Side-chain swaps in a nanobody against a lactose-specific IIA protein

A lone arginine stands among acidic side chains on one helical face of the target, the lactose-specific IIA component of a phosphotransferase system from Erysipelotrichales. Variants of a 121-residue nanobody were compared against this face. All structures and outcomes here were computed rather than measured, and real binding may differ.

Target sequence: MKQTKEECVITAAMNIILHAGNARNILRDAGKRIAEGQNMDAIAQQLEEARDSILLAHKAQTDILHEEAEGKHIEVTVLFSHAQDTLMTTQSELFFVETLYELEMNRRK

Starting binder: QLQLVETGGGLVKPGGSLRLSCVVSGFDVGSHNMAWVRQAPGKELEWVSSISGLFGITYYEDSVKGRFTISTDNAKNTLYLQMSSLKPEDTAVYYCARAILHGKYGKFYHWGQGTQVTVSS

Predicted starting complex, target first:
Amino acid sequence: MKQTKEECVITAAMNIILHAGNARNILRDAGKRIAEGQNMDAIAQQLEEARDSILLAHKAQTDILHEEAEGKHIEVTVLFSHAQDTLMTTQSELFFVETLYELEMNRRK
Amino acid sequence: QLQLVETGGGLVKPGGSLRLSCVVSGFDVGSHNMAWVRQAPGKELEWVSSISGLFGITYYEDSVKGRFTISTDNAKNTLYLQMSSLKPEDTAVYYCARAILHGKYGKFYHWGQGTQVTVSS
Repeated sequence: MKQTKEECVITAAMNIILHAGNARNILRDAGKRIAEGQNMDAIAQQLEEARDSILLAHKAQTDILHEEAEGKHIEVTVLFSHAQDTLMTTQSELFFVETLYELEMNRRK
Repeated sequence: QLQLVETGGGLVKPGGSLRLSCVVSGFDVGSHNMAWVRQAPGKELEWVSSISGLFGITYYEDSVKGRFTISTDNAKNTLYLQMSSLKPEDTAVYYCARAILHGKYGKFYHWGQGTQVTVSS
């Protein structure tokens, strides 16, 4: 079945939210585990998994941008704007949880 | 297929400068934490510098701060290490690496073949 432009933007927004939301759940659990002094090797693996999910969300965003670069008009929806905010705030959380990880490793020296 | 290729090493006198390059294919250098690590003869791998993917923040091991500069050119998908005020202690094989984390405790994976830097009179 052929999707409309509106349906493609909604689908992209939902994929962004899905992947960014998964990354955020991982990151918040990782931050908690750092604070609890849990195994740091397992936490590093969590951070890689979260980064992978963030990159999947970026791919969903990039796929819509390709259509706009081809001269197609893409109407920005409130849902898509929310999806981008979710992605960017989750990306910021990645940076800070990585920073917490490094701080904890330095503290244990 | 992932590939990291280091170039720019060579023989240089103390106080000299070199610029190392790492051309990356298979992933976007700007999306991942990237690092330079080195191994001097008979020694363990030592983290030198990192640049955080997505954020562009740079980190340096204490002995190279003020002398080395890490950077990327995302259009060329290339990582750089500008080295100045080189010392004999900087003699090592320098590897470009992808890392999970952005500091010295990063788990490094996906290395290049390395490029030899020799600092000698």

Numbering runs sequentially along each chain and follows no antibody scheme. At the start, the target's Arg51 formed hydrogen bonds with the binder's CDR1 loop, CDR2 rested on target Gln91 and Phe95, and CDR3 reached the target's acidic Asp41, Glu48, Glu98 and Glu102. Each step was made from the parent, meaning the best design up to that point.

Step 1. When N33S was modeled, the complex with the target was severely destabilized. In the parent, Asn33 of CDR1 formed a hydrogen bond with target Arg51, but with serine there the binder could not be placed reliably. Serine is polar too, though shorter, and probably could not stand in for the amide.

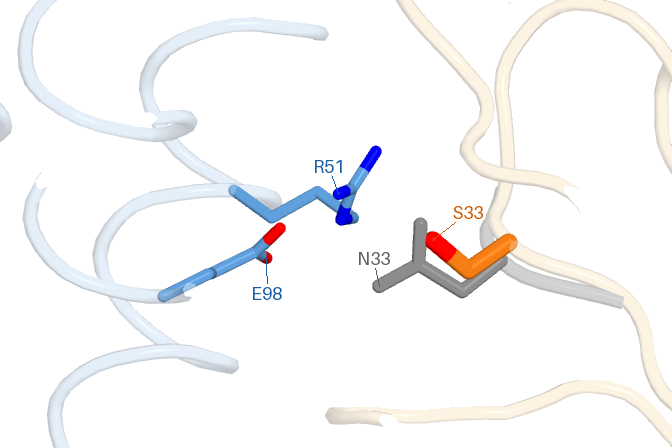
N33S overlaid on the parent's pose, with the old side chain in gray, the new one in orange and target Arg51 and Glu98 in blue. Each close-up shows one of several predicted models, with close polar atoms joined by dashes; some don't hold up in repeat predictions, and the text doesn't count them.

Step 2. The S31G/L54I/Y109L variant was predicted to engage the target about as strongly as the parent did. In CDR1, Gly31 kept the backbone hydrogen bond to target Arg51 but lost serine's contact with Leu55. In CDR2, Ile54 only grazed the surface where leucine had leaned on target Gln91. In CDR3, Leu109 lay against target Glu48 in place of tyrosine's hydrogen bond. Each swap may have mattered little, or their effects may have canceled, and none was kept.

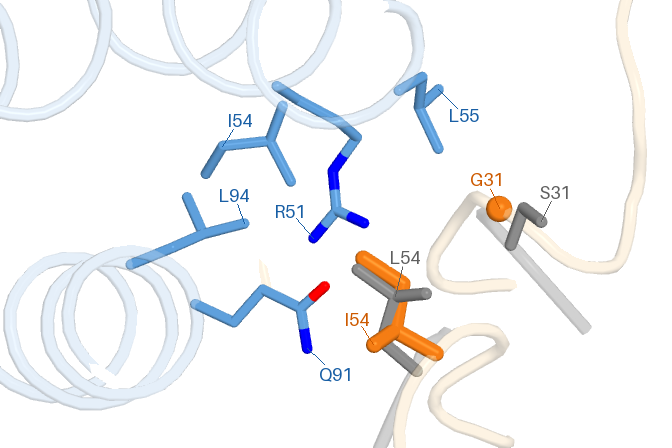
L54I and S31G beside target Arg51, Ile54, Leu55, Gln91 and Leu94.

Step 3. With L101G present, the binder's predicted hold on the target tightened greatly. Leu101 of CDR3 had pressed against target Glu98 and Tyr101, whereas glycine made almost no contact. Elsewhere, binder Ile100 and Lys107 settled onto target Tyr101 and binder His32 onto Arg51, although binder Tyr105 left target Met105. Binder Lys104 also moved clear of the like-charged target Lys109. Less bulk and a freer backbone probably let the loop seat better. This variant became the parent.

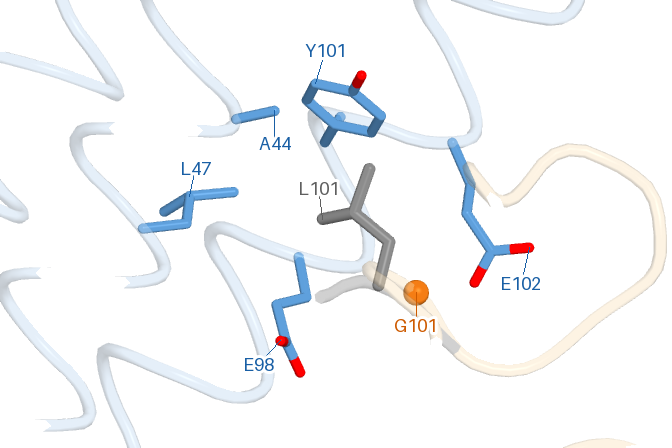
L101G with target Ala44, Leu47, Glu98, Tyr101 and Glu102.

Step 4. The prediction for N33Q was a major setback. In the new parent, Asn33 hydrogen-bonded to target Glu98 as well as Arg51, while the glutamine variant yielded no trustworthy complex. Glutamine carries the same amide one carbon farther out, which suggests that reach mattered here along with chemistry.

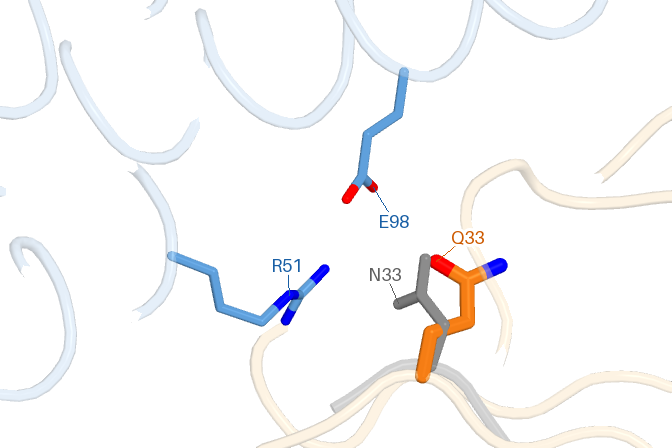
N33Q with target Arg51 and Glu98.

Step 5. Against the target, the modeled S31L variant performed on par with the parent. Like serine, Leu31 touched target Leu55 and bonded to Arg51 through its backbone. New packing of binder His32 on Leu55 and binder Ile100 on Ala44 brought no clear benefit, so serine stayed. A backbone bond is available to most residues, which may explain this tolerance.

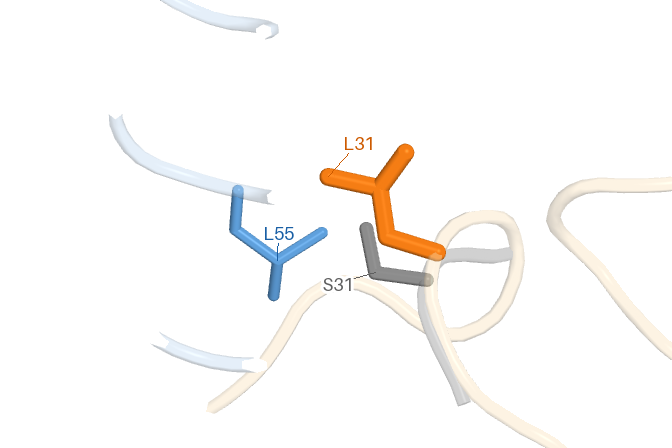
S31L next to target Leu55.

Step 6. The computed affinity conferred by Y105M roughly equaled that of the parent. Tyr105 of CDR3 had lain against target Glu102 and Asn106, hydrogen-bonding to the latter. Methionine lost that bond but extended its packing to the target's Met105 and Lys109. The broader contact plausibly offset the loss, and the swap was not carried forward.

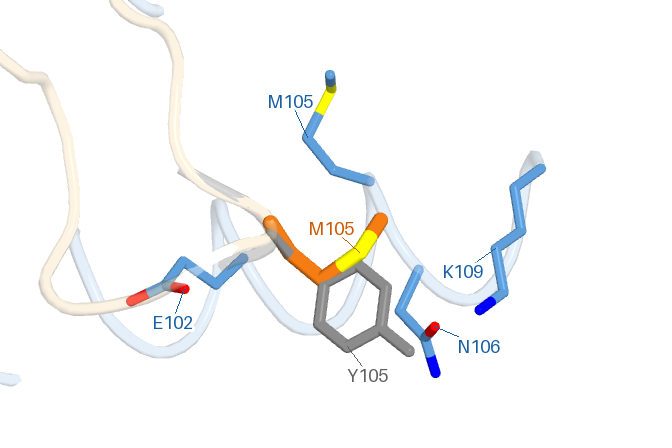
Y105M among target Glu102, Met105, Asn106 and Lys109.

Step 7. Modeling N33H left the complex far less stable. No dependable binding arrangement emerged once Asn33's links to target Arg51 and Glu98 were removed. Histidine can donate and accept hydrogen bonds, but its ring is larger and rigid. Together with serine and glutamine, it pointed to a position closely fitted to asparagine.

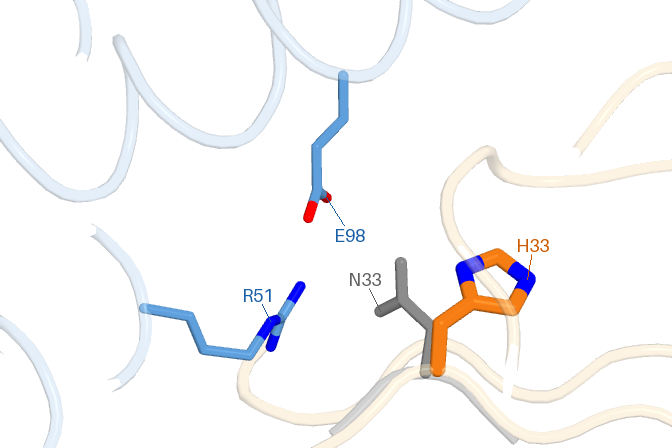
N33H with target Arg51 and Glu98.

Step 8. The Y105G variant was expected to engage the target less strongly than the parent did. Glycine gave up tyrosine's packing and its hydrogen bond to target Asn106, merely brushing Glu102, Met105 and Asn106. Since methionine had been tolerated, this position seemed to need a side chain that reached the helix, though not necessarily an aromatic one.

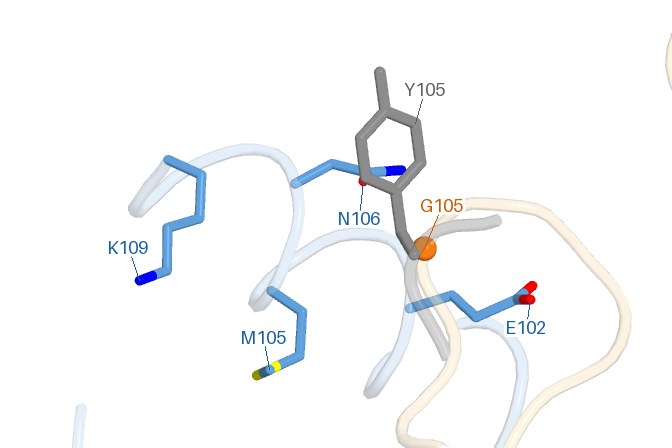
Y105G facing target Glu102, Met105, Asn106 and Lys109.

Step 9. With I100F in place, the binder's computed grip loosened sharply. Ile100 of CDR3 had nestled against target Leu47, Glu48 and Tyr101, and the phenylalanine variant had no convincing placement. Both residues are hydrophobic, so the likely problem was a broad ring in a space suited to a compact, branched side chain.

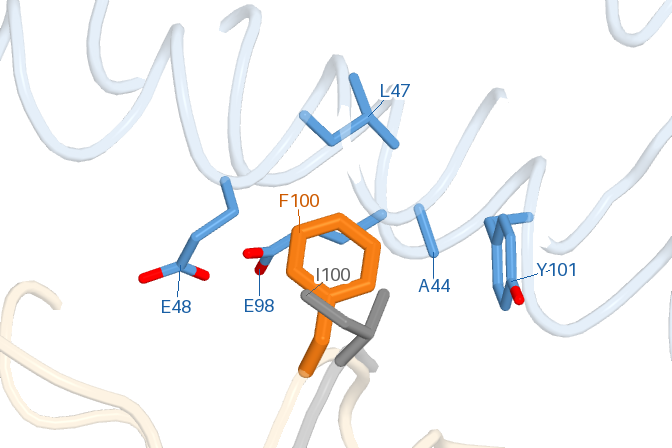
I100F with target Ala44, Leu47, Glu48, Glu98 and Tyr101.

Step 10. H102P amounted to a large predicted setback. His102 of CDR3 had packed against target Phe95 and Glu98, hydrogen-bonded to Glu98 and bonded through its backbone to Glu102. Proline only rested against Glu102. It lacks both a polar side chain and a backbone NH, which probably cost more than binder Lys104 and Tyr105 recovered through new backbone bonds to that glutamate.

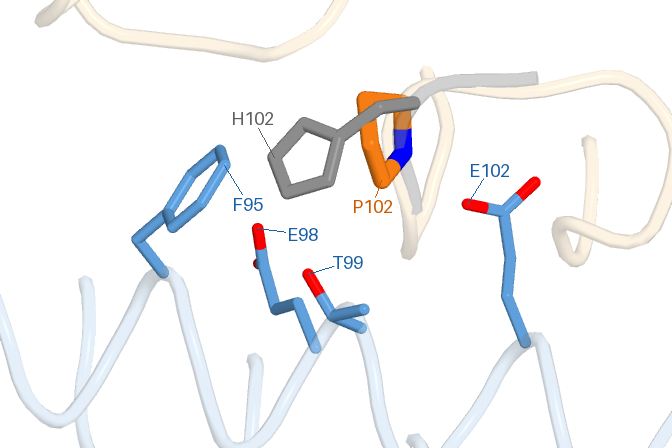
H102P with target Phe95, Glu98, Thr99 and Glu102.

Step 11. Against the target, the H32E variant was predicted to perform far worse than the parent. His32 of CDR1 had lain against target Arg51. Although glutamate might seem a natural partner for arginine, it ended up near target Asp52, where like charges presumably repelled. Binder Tyr109 also lost its hydrogen bond to Glu48, and a new salt bridge from binder Arg98 to Asp52 did not rescue the variant.

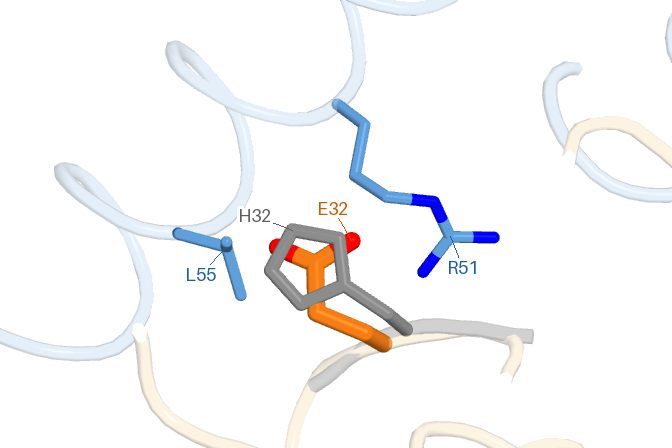
H32E beside target Arg51 and Leu55.

Step 12. The modeled affinity conferred by G106D trailed that of the parent. Gly106 of CDR3 had skimmed target Glu102, and aspartate made similarly faint contact with Tyr101 and Met105. Binder Tyr105 lost its packing on Glu102, while binder Ile100 gained contact with Ala44. The swap may have shifted the loop or brought unwelcome negative charge to an acidic region, but the contacts did not settle which.

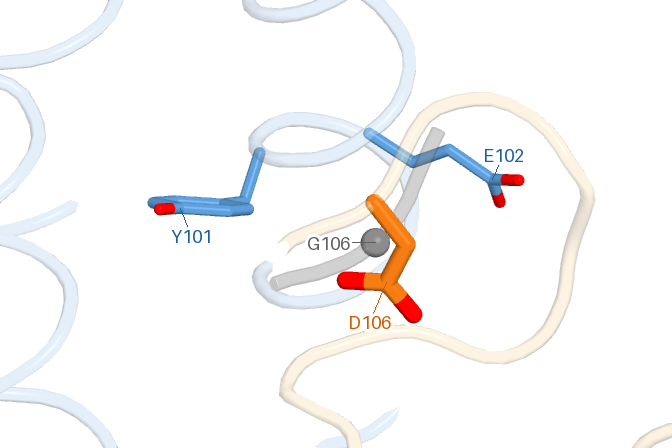
G106D near target Tyr101 and Glu102.

Step 13. When S31F/H102S/K107R was modeled, the complex was destabilized. Binder Phe31 kept serine's contacts and added target His58. In CDR3, Arg107 preserved lysine's salt bridge to target Asp41 and its contact with Tyr101, and also reached Ala44. Binder Ser102 retained the backbone bond to Glu102 but lost histidine's contacts with target Phe95 and Glu98. That loss was the likeliest cause and echoed the proline result, although these swaps were not tested separately.

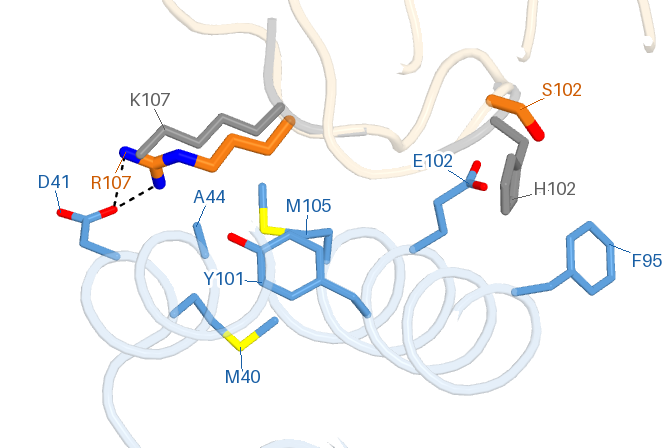
K107R and H102S with target Met40, Asp41, Ala44, Phe95, Tyr101, Glu102 and Met105.

Step 14. The K107L variant was predicted to engage the target far less strongly than the parent did. Binder Lys107 had paired with target Asp41 while lying against Tyr101, and with leucine the binder's position became uncertain. Leucine can mimic lysine's hydrocarbon stem but not its charged tip, so the salt bridge was probably an important anchor.

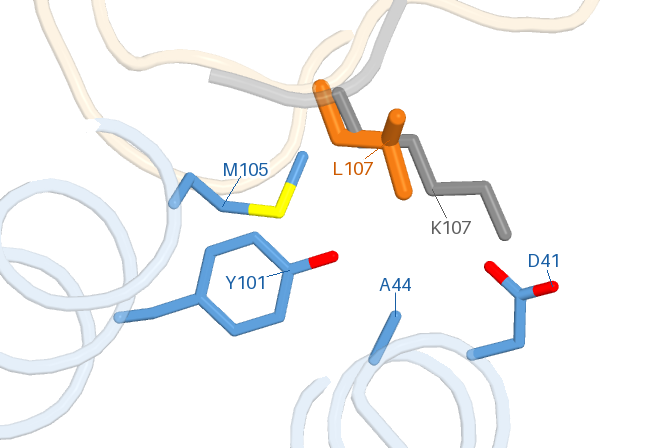
K107L overlaid on the parent's pose, with target Asp41, Ala44, Tyr101 and Met105.

Step 15. Once Y109I was present, the binder's expected hold on the target tightened. Tyr109 of CDR3 had both touched and hydrogen-bonded to target Glu48, and isoleucine kept only the packing. The bond was apparently dispensable, as the leucine in step 2 had hinted, but the contacts did not explain the gain. This variant became the parent.

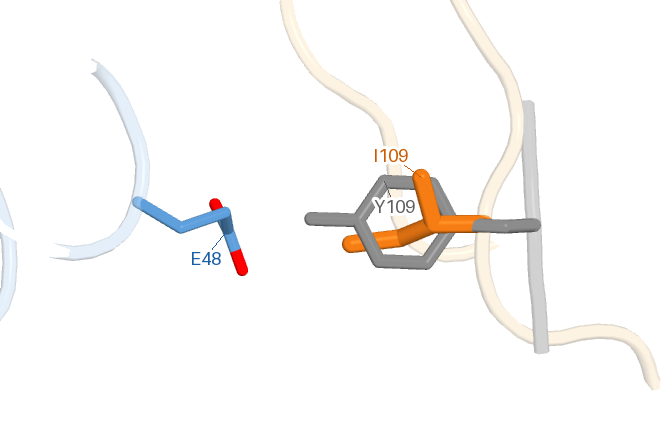
Y109I next to target Glu48.

Step 16. The computed verdict on G103W was a severe setback. Gly103 of CDR3 had offered a backbone hydrogen bond to target Glu102, and the tryptophan variant found no credible fit. The loop ran close to the helix here, probably leaving no room for so large a side chain.

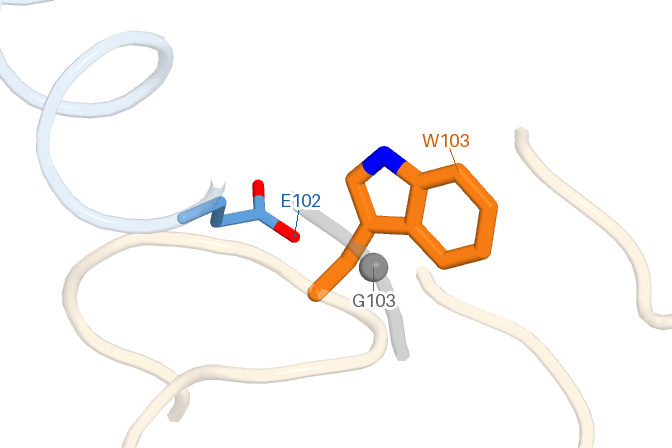
G103W overlaid on the parent's pose, with target Glu102.

Step 17. Against the target, the modeled H32Y/F55E/Y105N variant performed better than the parent. Binder Tyr32 kept histidine's contact with target Arg51, added Leu55 and hydrogen-bonded to Asp52, the acid that glutamate had approached in step 11. In CDR2, Glu55 traded phenylalanine's packing on target Gln91, Leu94 and Phe95 for a hydrogen bond to Gln91, while binder Leu54 lost its backbone bond to that residue. Binder Asn105 stayed against target Glu102 and Asn106 but hydrogen-bonded to Lys109 in place of Asn106, and binder His102 gained contact with Thr99. No single swap could be credited, and all were carried forward.

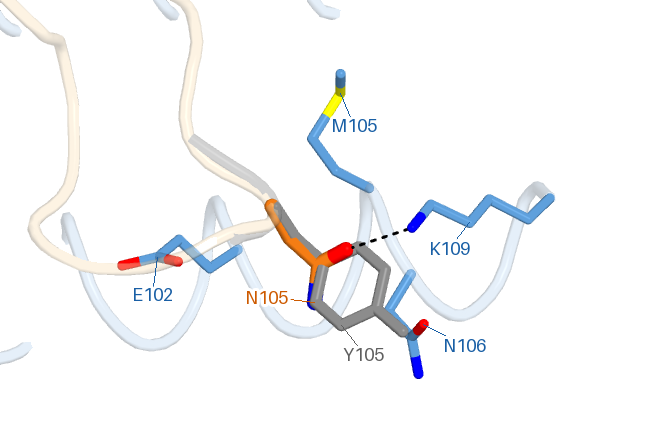
Y105N with target Glu102, Met105, Asn106 and Lys109.

Step 18. The predicted affinity conferred by R98Y fell short of the parent's. Arg98, at the base of CDR3, had formed a salt bridge with target Glu48. Tyrosine touched and hydrogen-bonded to the same residue, but a neutral hydroxyl was probably a poorer partner for the carboxylate than a positive charge. Arginine stayed.

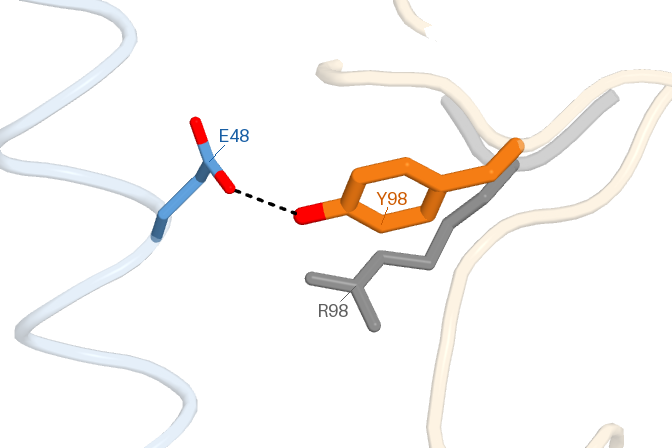
R98Y beside target Glu48.

The best design overall came from step 17. It differed from the start by H32Y/F55E/L101G/Y105N/Y109I and was predicted to bind far better, with a confidently modeled interface.

Final binder: QLQLVETGGGLVKPGGSLRLSCVVSGFDVGSYNMAWVRQAPGKELEWVSSISGLEGITYYEDSVKGRFTISTDNAKNTLYLQMSSLKPEDTAVYYCARAIGHGKNGKFIHWGQGTQVTVSS

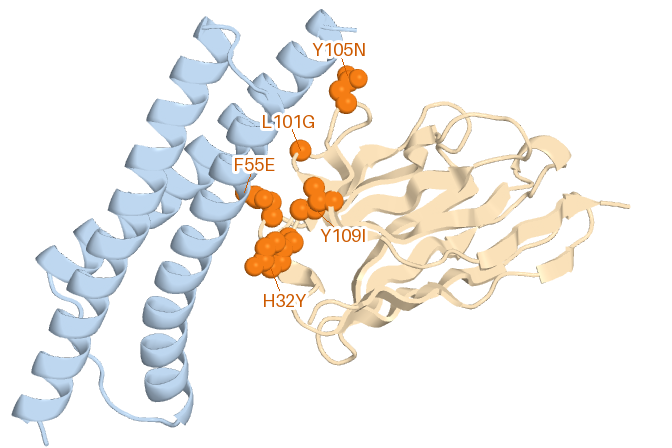
The whole final complex, with the target in pale blue, the binder in pale orange and the side chains that differ from the start as orange spheres.

The predictions favored a binder that met this target's acids with positive charges and well-placed hydrogen bonds. Binder Lys107 and Arg98 paired with target Asp41 and Glu48, respectively, while binder Asn33 bridged Arg51 and Glu98 and accepted none of the substitutes tried. CDR3 fared best with a compact hydrophobic Ile100, with His102 against target Phe95 and Glu98, and with glycines at 101, 103 and 106, which probably let its backbone approach target Glu102.

Other binder positions allowed more freedom. The models accepted serine or leucine at 31, preferred isoleucine to tyrosine at 109, and favored a ring at 32 against target Arg51 and a side chain at 105 that reached target Asn106. They argued against acidic residues at 32 or 106, bulky rings at 100 or 103, proline at 102, and removing the positive charge at 98 or 107.